# Fitting a nanobody to a plasmid stabilization protein

An arginine stood out from one helix of this bacterial plasmid stabilization protein, a long, charged side chain among aromatic neighbours. The starting nanobody surrounded it with residues from its CDR2 and CDR3 loops.

Target sequence: MKIVFLESSAPDVAWFRFYYQSVFPDGARRAGLQFKALQTTLAANPYAGHPSDTGRDVRELFIPRTPFTLIYRVTPQQIEVLRLWDTRRGDTF

Starting nanobody: QVQLQESGGGLVQAGGSLRLSCAASEHIDSINAMGWFRQAPGKEREFVAAIIWSDGITYYADSVKGRFTISRDNAKRTQYLQMSSLKPEDTAVYYCAASTLWLLVTEAEFYDYWGQGTQVTVSS

In silico complex, binder last:
Amino acid sequence: MKIVFLESSAPDVAWFRFYYQSVFPDGARRAGLQFKALQTTLAANPYAGHPSDTGRDVRELFIPRTPFTLIYRVTPQQIEVLRLWDTRRGDTF
Amino acid sequence: QVQLQESGGGLVQAGGSLRLSCAASEHIDSINAMGWFRQAPGKEREFVAAIIWSDGITYYADSVKGRFTISRDNAKRTQYLQMSSLKPEDTAVYYCAASTLWLLVTEAEFYDYWGQGTQVTVSS
């Protein structure tokens, strides 16, 4: 199933890139491998994440060994990523 | 199955120009970056250029900066490599690649999809 990063996640993607380019570059390779594996799993199993408290039909999937969680929903056509959330920056989205 | 389709390779004289194109299949799960790599006989594959799909930020190998320009057309799912001031040392098979990451775009191992390659030959 296709994965689409919605415009709502664009600031999160920018932070993700900045984080691994400037804040923790030594972790970039492992984070990259983790994120690729996660996208493969999610594309094959769209309901791999947990139901989220933030909305009906919204799911969360943690990226192992990173501070980041995918906040997404599943539509008949595609998986839509609403946020790529750094869990250390706040408790709500 | 062909998920990336390169075109535009060929023979050109030194100092000349060539434009490569690479179209991505609609069935690729996600495109977050695209790039070009090249491999000359007896050498390891090397990074040439990459573009971040969402915002168009570009990366170039030092050996091609100022001579090559990467661009994309989101609607056509196509990237382009404009090569100018070509030198004999640019002779190689050029590979189109696509990645599900916005990171590590100079590293071949992080690209998920690869084209078959197109030959570029620069004669002196």

Residues are numbered sequentially along each chain, not by an antibody scheme. All structures and binding outcomes here were computed, and none was measured. A script chose the replacements, building each mutant on the best design so far, the incumbent.

## 1. L101->W/L103->I/Y111->R

In CDR3, L101 rested on the target's G32, F35 and K36, and L103 on its F16, R17 and Y20. Y111 had no steady contact. With these replacements, the binder was predicted to fall far short of the incumbent, which stayed.

No reliable pose emerged. Tryptophan may have been too bulky for its spot, but the replacements were not tested separately.

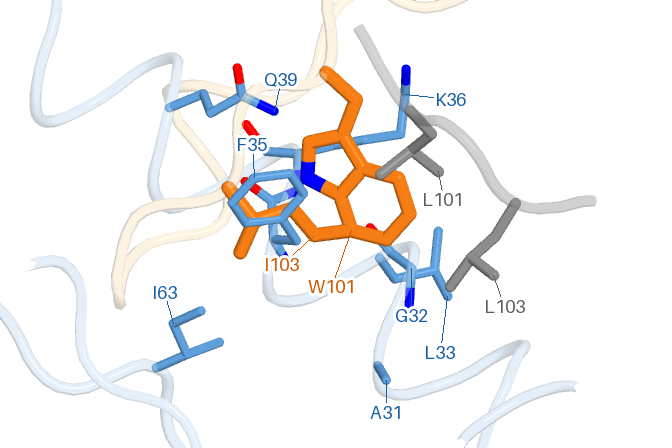
L101->W/L103->I laid onto the earlier pose near target G32, F35 and K36, with old side chains gray, new ones orange and target residues blue. Only one of the repeated predictions is pictured each time, with dashes for its possible hydrogen bonds; only those that persist from model to model count as bonds in the text.

## 2. D29->S

D29, in CDR1, only grazed the target's K2 and I3. Modelled binding moved upward, and the mutant became the incumbent.

S29 formed a backbone-to-backbone hydrogen bond with target I3, while binder S30 bonded to target Q39. Since the bond to I3 used no side chain, the smaller, neutral serine probably helped by letting the loop settle against the target's strand.

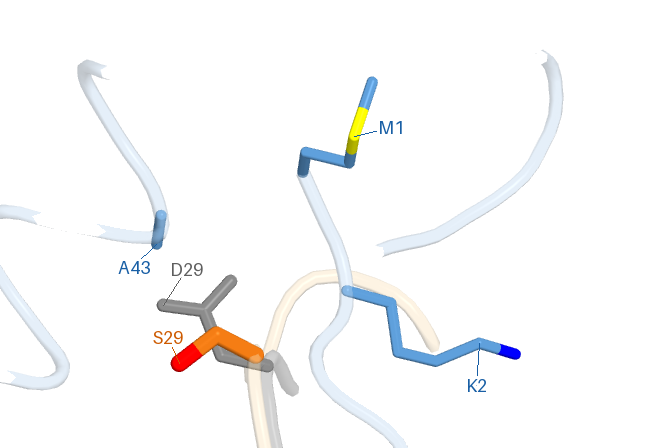
D29->S beside target M1, K2 and A43.

## 3. S54->I

S54, in CDR2, had no steady partner on the target. Taking on isoleucine was expected to enhance engagement, so it was carried forward.

I54 packed against target F5, A10 and V13. A branched hydrocarbon suits this greasy patch, and likely covered surface that serine had left open.

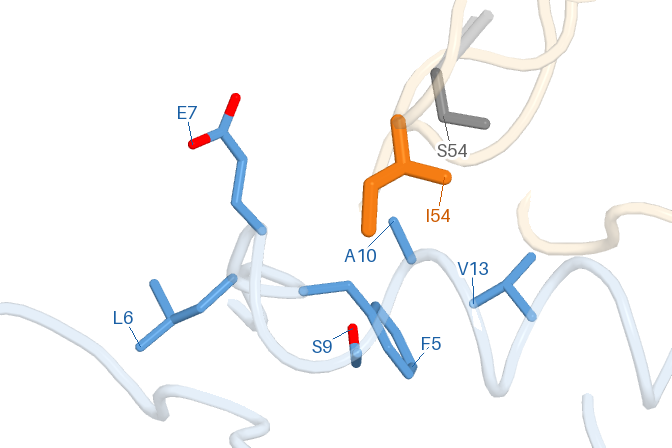
S54->I with target F5, A10 and V13.

## 4. I52->L

The binder's I52 lay against target R17. With leucine there, predicted binding tracked the incumbent closely, and isoleucine stayed.

L52 made the same contact. Arginine has a hydrocarbon stem below its charged tip, and either isomer apparently covered it adequately.

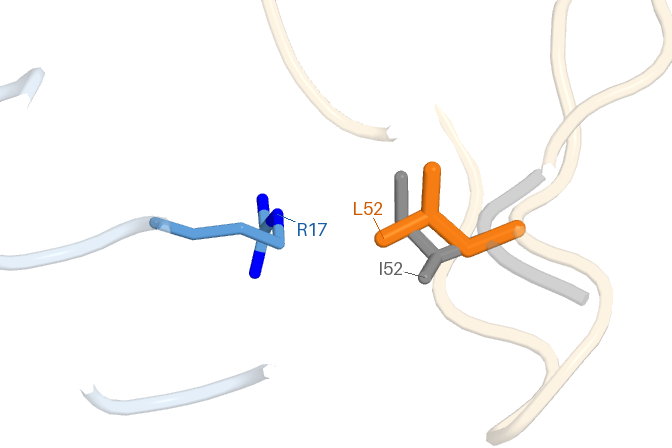
I52->L next to target R17.

## 5. S99->M

S99, in CDR3, hydrogen-bonded to target K36. In the model, binding moved neither up nor down, and the replacement was not kept.

M99 found no steady contact, and binder T100 also lost its bond to K36. These bonds seemed to contribute little, perhaps because water serves an exposed lysine about as well.

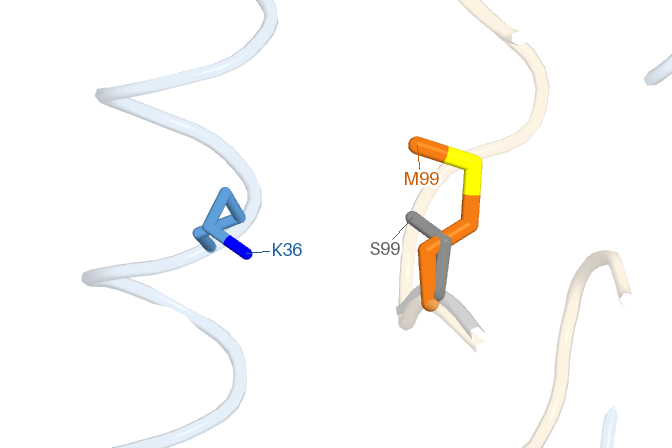
S99->M near target K36.

## 6. S30->V/W102->F/F110->L

S30 bonded to target Q39, while W102 sat among target F5, V13, F16, R17, F35 and L84. F110 lay on target R29, L33 and K36. Together, the replacements were predicted to strengthen engagement, and all joined the incumbent.

V30 packed on target I3, F102 filled much of tryptophan's hydrophobic site, and L110 retained the backbone bond to target K36. New nonpolar contact in CDR1 may have outweighed the trimming of CDR3, though no replacement could be credited alone.

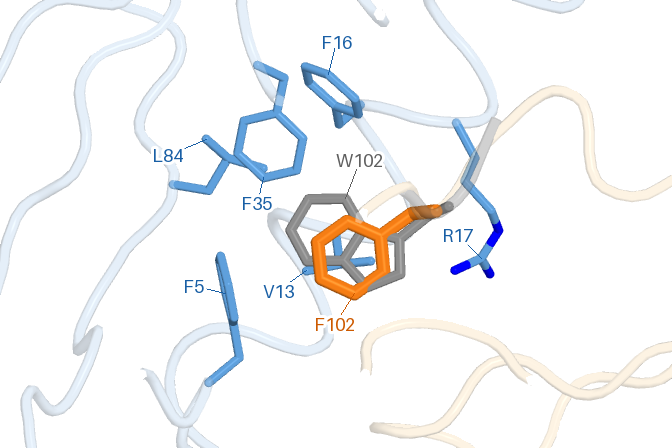
W102->F among target F5, V13, F16, R17, F35 and L84.

## 7. S29->D/N32->W/T100->W

S29 held the backbone bond to target I3. N32 touched target F5 and bonded to Q39, and T100 bonded to target K36 and Q39. Carrying this set, the binder was expected to underperform the incumbent badly, so it was dropped.

D29 shifted to target V4 and F5, W32 had no steady contact, and W100 lay on target I3 and Q39. Binder V30 and I54 lost packing, suggesting that the large rings had displaced their neighbours.

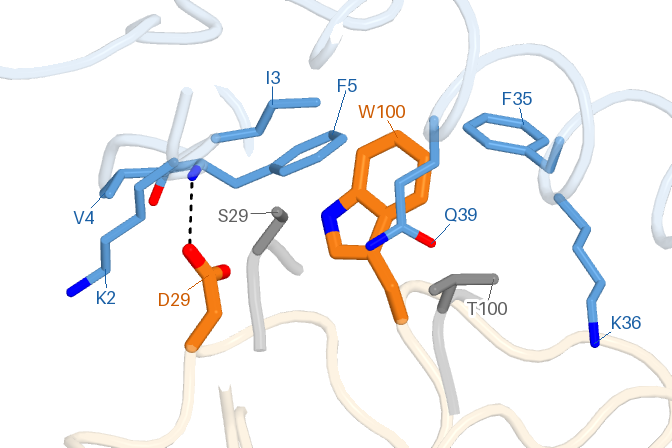
T100->W/S29->D with target I3, V4, F5 and Q39.

## 8. N32->Q/I57->S/L103->Y

N32 contacted target F5 and Q39, I57 merely brushed target R17, and L103 packed on target F16, R17 and Y20. Computed binding rose, making this mutant the incumbent.

The longer Q32 kept asparagine's contacts and reached target F35. Y103 extended to target Q21 and A28, and hydrogen-bonded to the backbone of target A28 and G32. S57 remained peripheral, and binder D55 lost its salt bridge to R17. The added reach at 32 and 103 plausibly explained the gain, although neither was isolated.

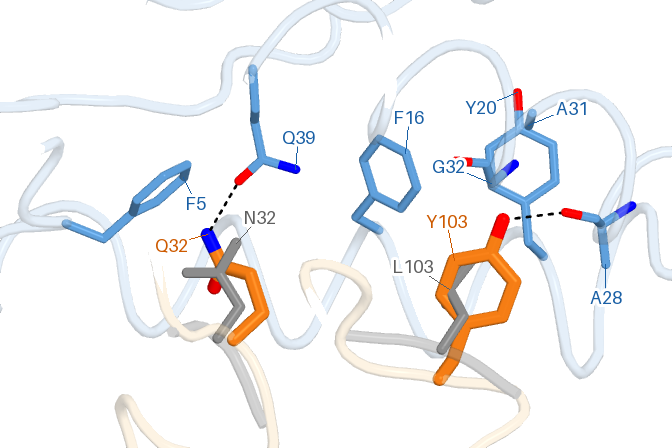
L103->Y/N32->Q with target F5, F16, Y20, A28, G32 and Q39.

## 9. E26->K/S29->L/L101->N

E26 grazed target K2, S29 bonded to target I3, and L101 covered target G32 and K36. Adopting these replacements was predicted to impair engagement severely, and the incumbent stood.

K26 had no steady contact, while L29 kept the backbone bond and added packing on target M1 and K2. N101 scarcely reached target G32. Glycine leaves an open patch on a helix, which a shorter, polar side chain probably covered poorly.

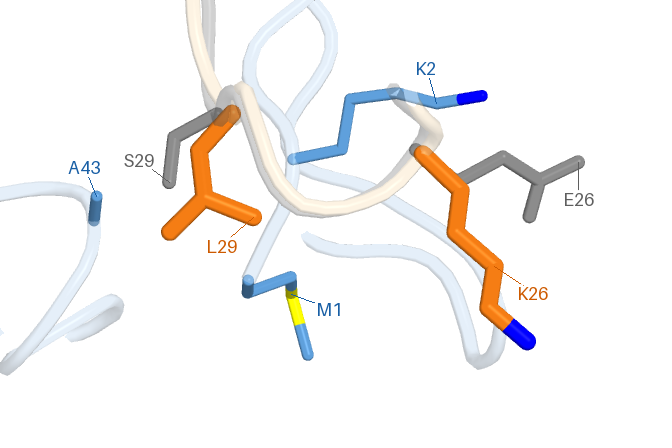
S29->L/E26->K near target M1, K2 and A43.

## 10. I52->E

I52 still packed against target R17. With glutamate in its place, the binder was predicted to trail the incumbent by a wide margin, and was set aside.

The model found no dependable pose, despite the opposite charges on offer. Given that leucine had been tolerated, this position likely needed nonpolar contact with the arginine's stem, where burying a carboxylate would be costly.

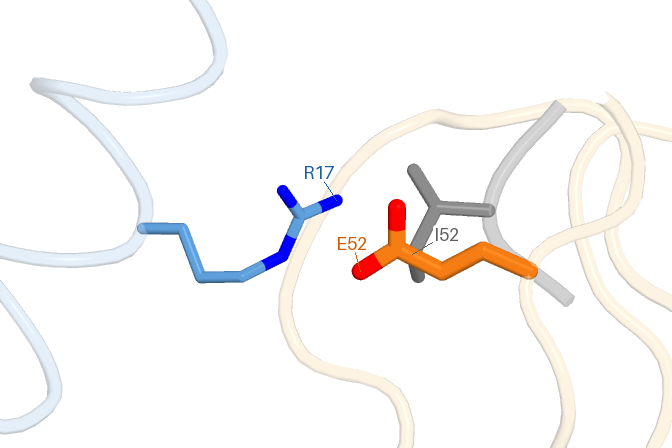
I52->E beside target R17.

## 11. I28->N

The binder's I28 made only glancing contact with target K2. Modelled binding moved downward, so isoleucine remained.

N28 packed on target M1 and K2, but binder V30 lost contact with target Q39, and I52 with target R17. Isoleucine may have supported the shape of CDR1, though the contacts did not settle the cause.

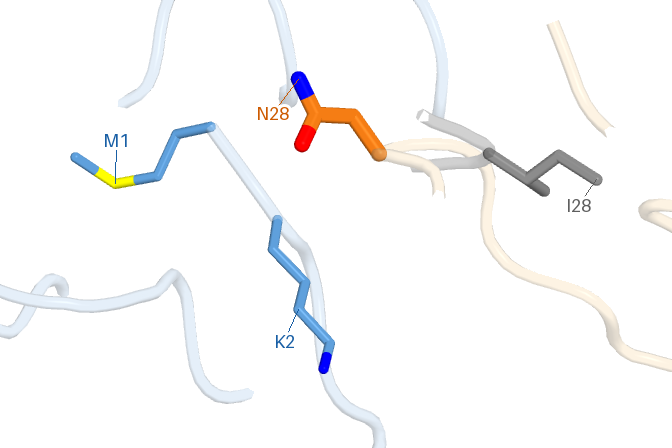
I28->N with target M1 and K2.

## 12. E26->R/V30->L/L101->H

E26 sat at the fringe of target K2, V30 packed on target I3 and Q39, and L101 on target G32 and K36. The changes were expected to weaken engagement sharply, and none was kept.

There was no trustworthy pose to inspect. Positive charge near K2 and a polar ring replacing leucine were both possible culprits, echoing mutant 9.

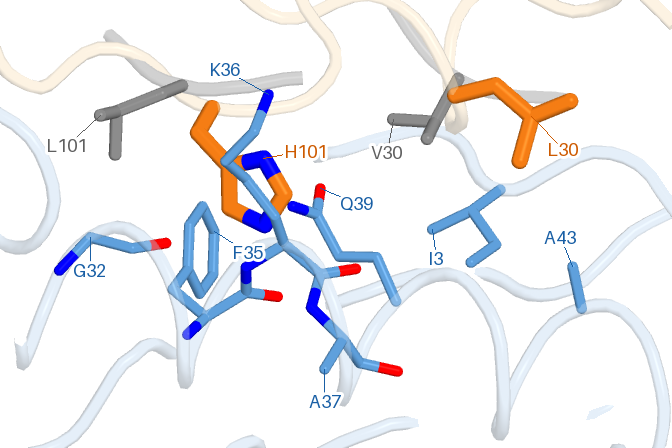
L101->H/V30->L laid onto the earlier pose near target I3, G32, K36 and Q39.

## 13. I54->N/Y59->F/E109->D

I54 covered target F5, A10 and V13, Y59 hydrogen-bonded to target R17, and E109 paired with target R29. This combination was predicted to underperform the incumbent, which held its place.

D109 kept the salt bridge. N54 bonded to the backbone of target F5 and L6 but lost V13, and F59, lacking a hydroxyl, hardly touched R17. Binder I52 and F102 also lost R17. The new polar bonds apparently could not repay the lost packing.

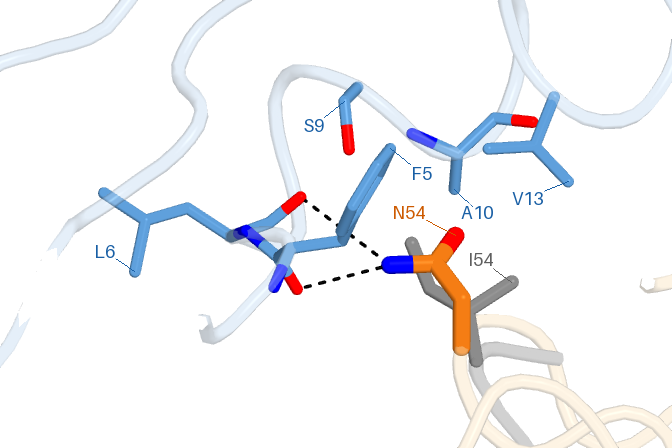
I54->N with target F5, L6, A10 and V13.

## 14. V30->Y/T100->S/Y103->R

V30 lay on target I3 and Q39, T100 bonded to target K36 and Q39, and Y103 stretched from target F16 to G32. Computed binding dropped steeply, leaving the incumbent unchanged.

No convincing pose was found. Arginine near the target's R17 and R29 could have been repelled, or tyrosine could have crowded position 30.

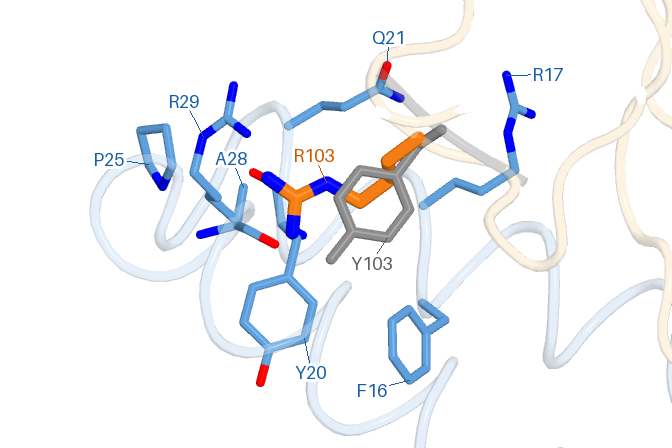
Y103->R laid onto the earlier pose among target F16, R17, Y20 and R29.

## 15. V30->M/T100->Y/Y103->F

V30 and T100 both contacted target Q39, T100 also bonded to target K36, and Y103 bonded to the backbone of target A28 and G32. Engagement was predicted to suffer greatly, so the mutant was discarded.

M30 kept valine's partners, while Y100 packed on K36 without bonding to it. F103 stayed on target F16 and Y20 but made neither backbone bond. The missing hydroxyl or the bulk at 100 may have been responsible.

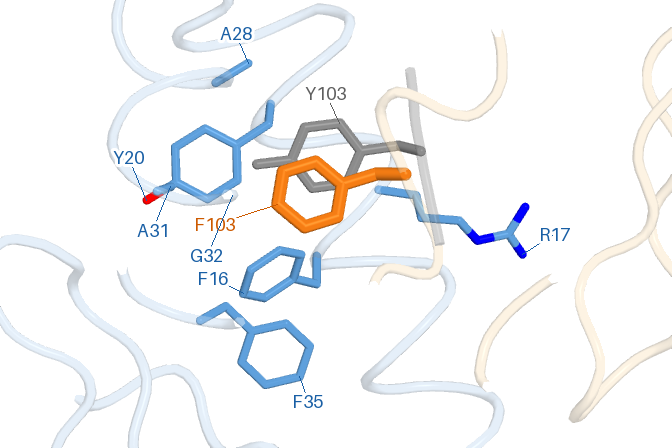
Y103->F with target F16, Y20, A28 and G32.

## 16. L101->Y/Y103->W/L110->D

L101 covered target G32 and K36, Y103 bonded to target A28 and G32, and L110's backbone bonded to target K36. With these replacements, the binder was expected to lag far behind the incumbent, and they were not adopted.

Y101 touched only K36, and W103 moved toward target F35, losing Y20 and tyrosine's backbone bonds. D110 traded its K36 bond for a salt bridge with target R29. The larger rings probably disturbed the seating of CDR3.

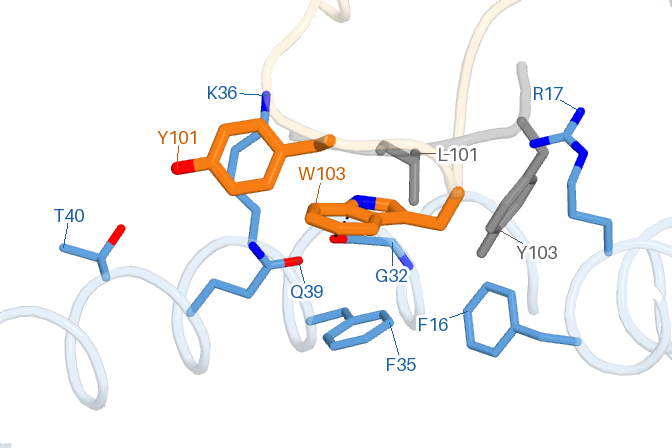
Y103->W/L101->Y with target F16, R17, G32, F35 and K36.

## What this target wants

Mutant 8 was the best design overall, with a confidently modelled interface and far better predicted binding than the start. It carried D29->S/S30->V/N32->Q/S54->I/I57->S/W102->F/L103->Y/F110->L.

Final nanobody: QVQLQESGGGLVQAGGSLRLSCAASEHISVIQAMGWFRQAPGKEREFVAAIIWIDGSTYYADSVKGRFTISRDNAKRTQYLQMSSLKPEDTAVYYCAASTLFYLVTEAELYDYWGQGTQVTVSS

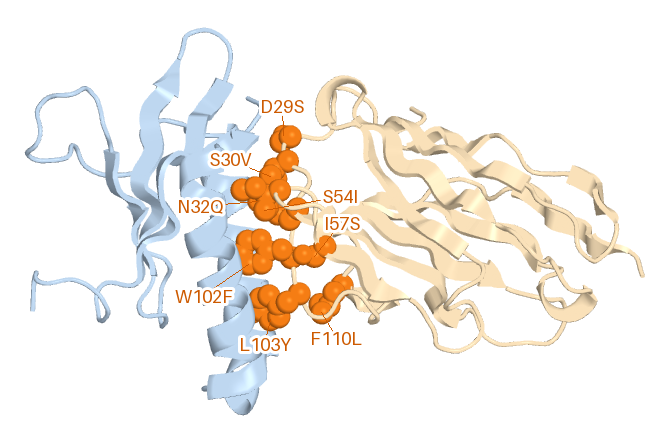
The final complex, with the target pale blue, the binder pale orange and side chains changed from the start as orange spheres.

The clearest evidence came from single replacements. The predictions favored serine over aspartate at binder position 29, beside the target's I3 strand, and a hydrophobe at 54, over target F5, A10 and V13. At 52, they favored isoleucine or leucine against target R17. Isoleucine was also preferred to asparagine at 28, despite little direct contact.

Combined replacements gave more tentative support to V30 and Q32 near target Q39, and to a CDR3 core of compact T100, aliphatic L101, aromatic F102 and Y103, whose hydroxyl could reach the target's backbone. Binder Y59 bonded to target R17. Acidic E107 and E109 paired with target R29, and D112 with target K36, though these charges were never removed to test their worth.

The predictions argued against an acid at 52 and, less directly, against large rings at 100 or 101, polar residues at 54 or 101, and giving up tyrosine at 103. Overall, they favored well-fitted nonpolar packing, with hydrogen bonds added where they left that packing intact.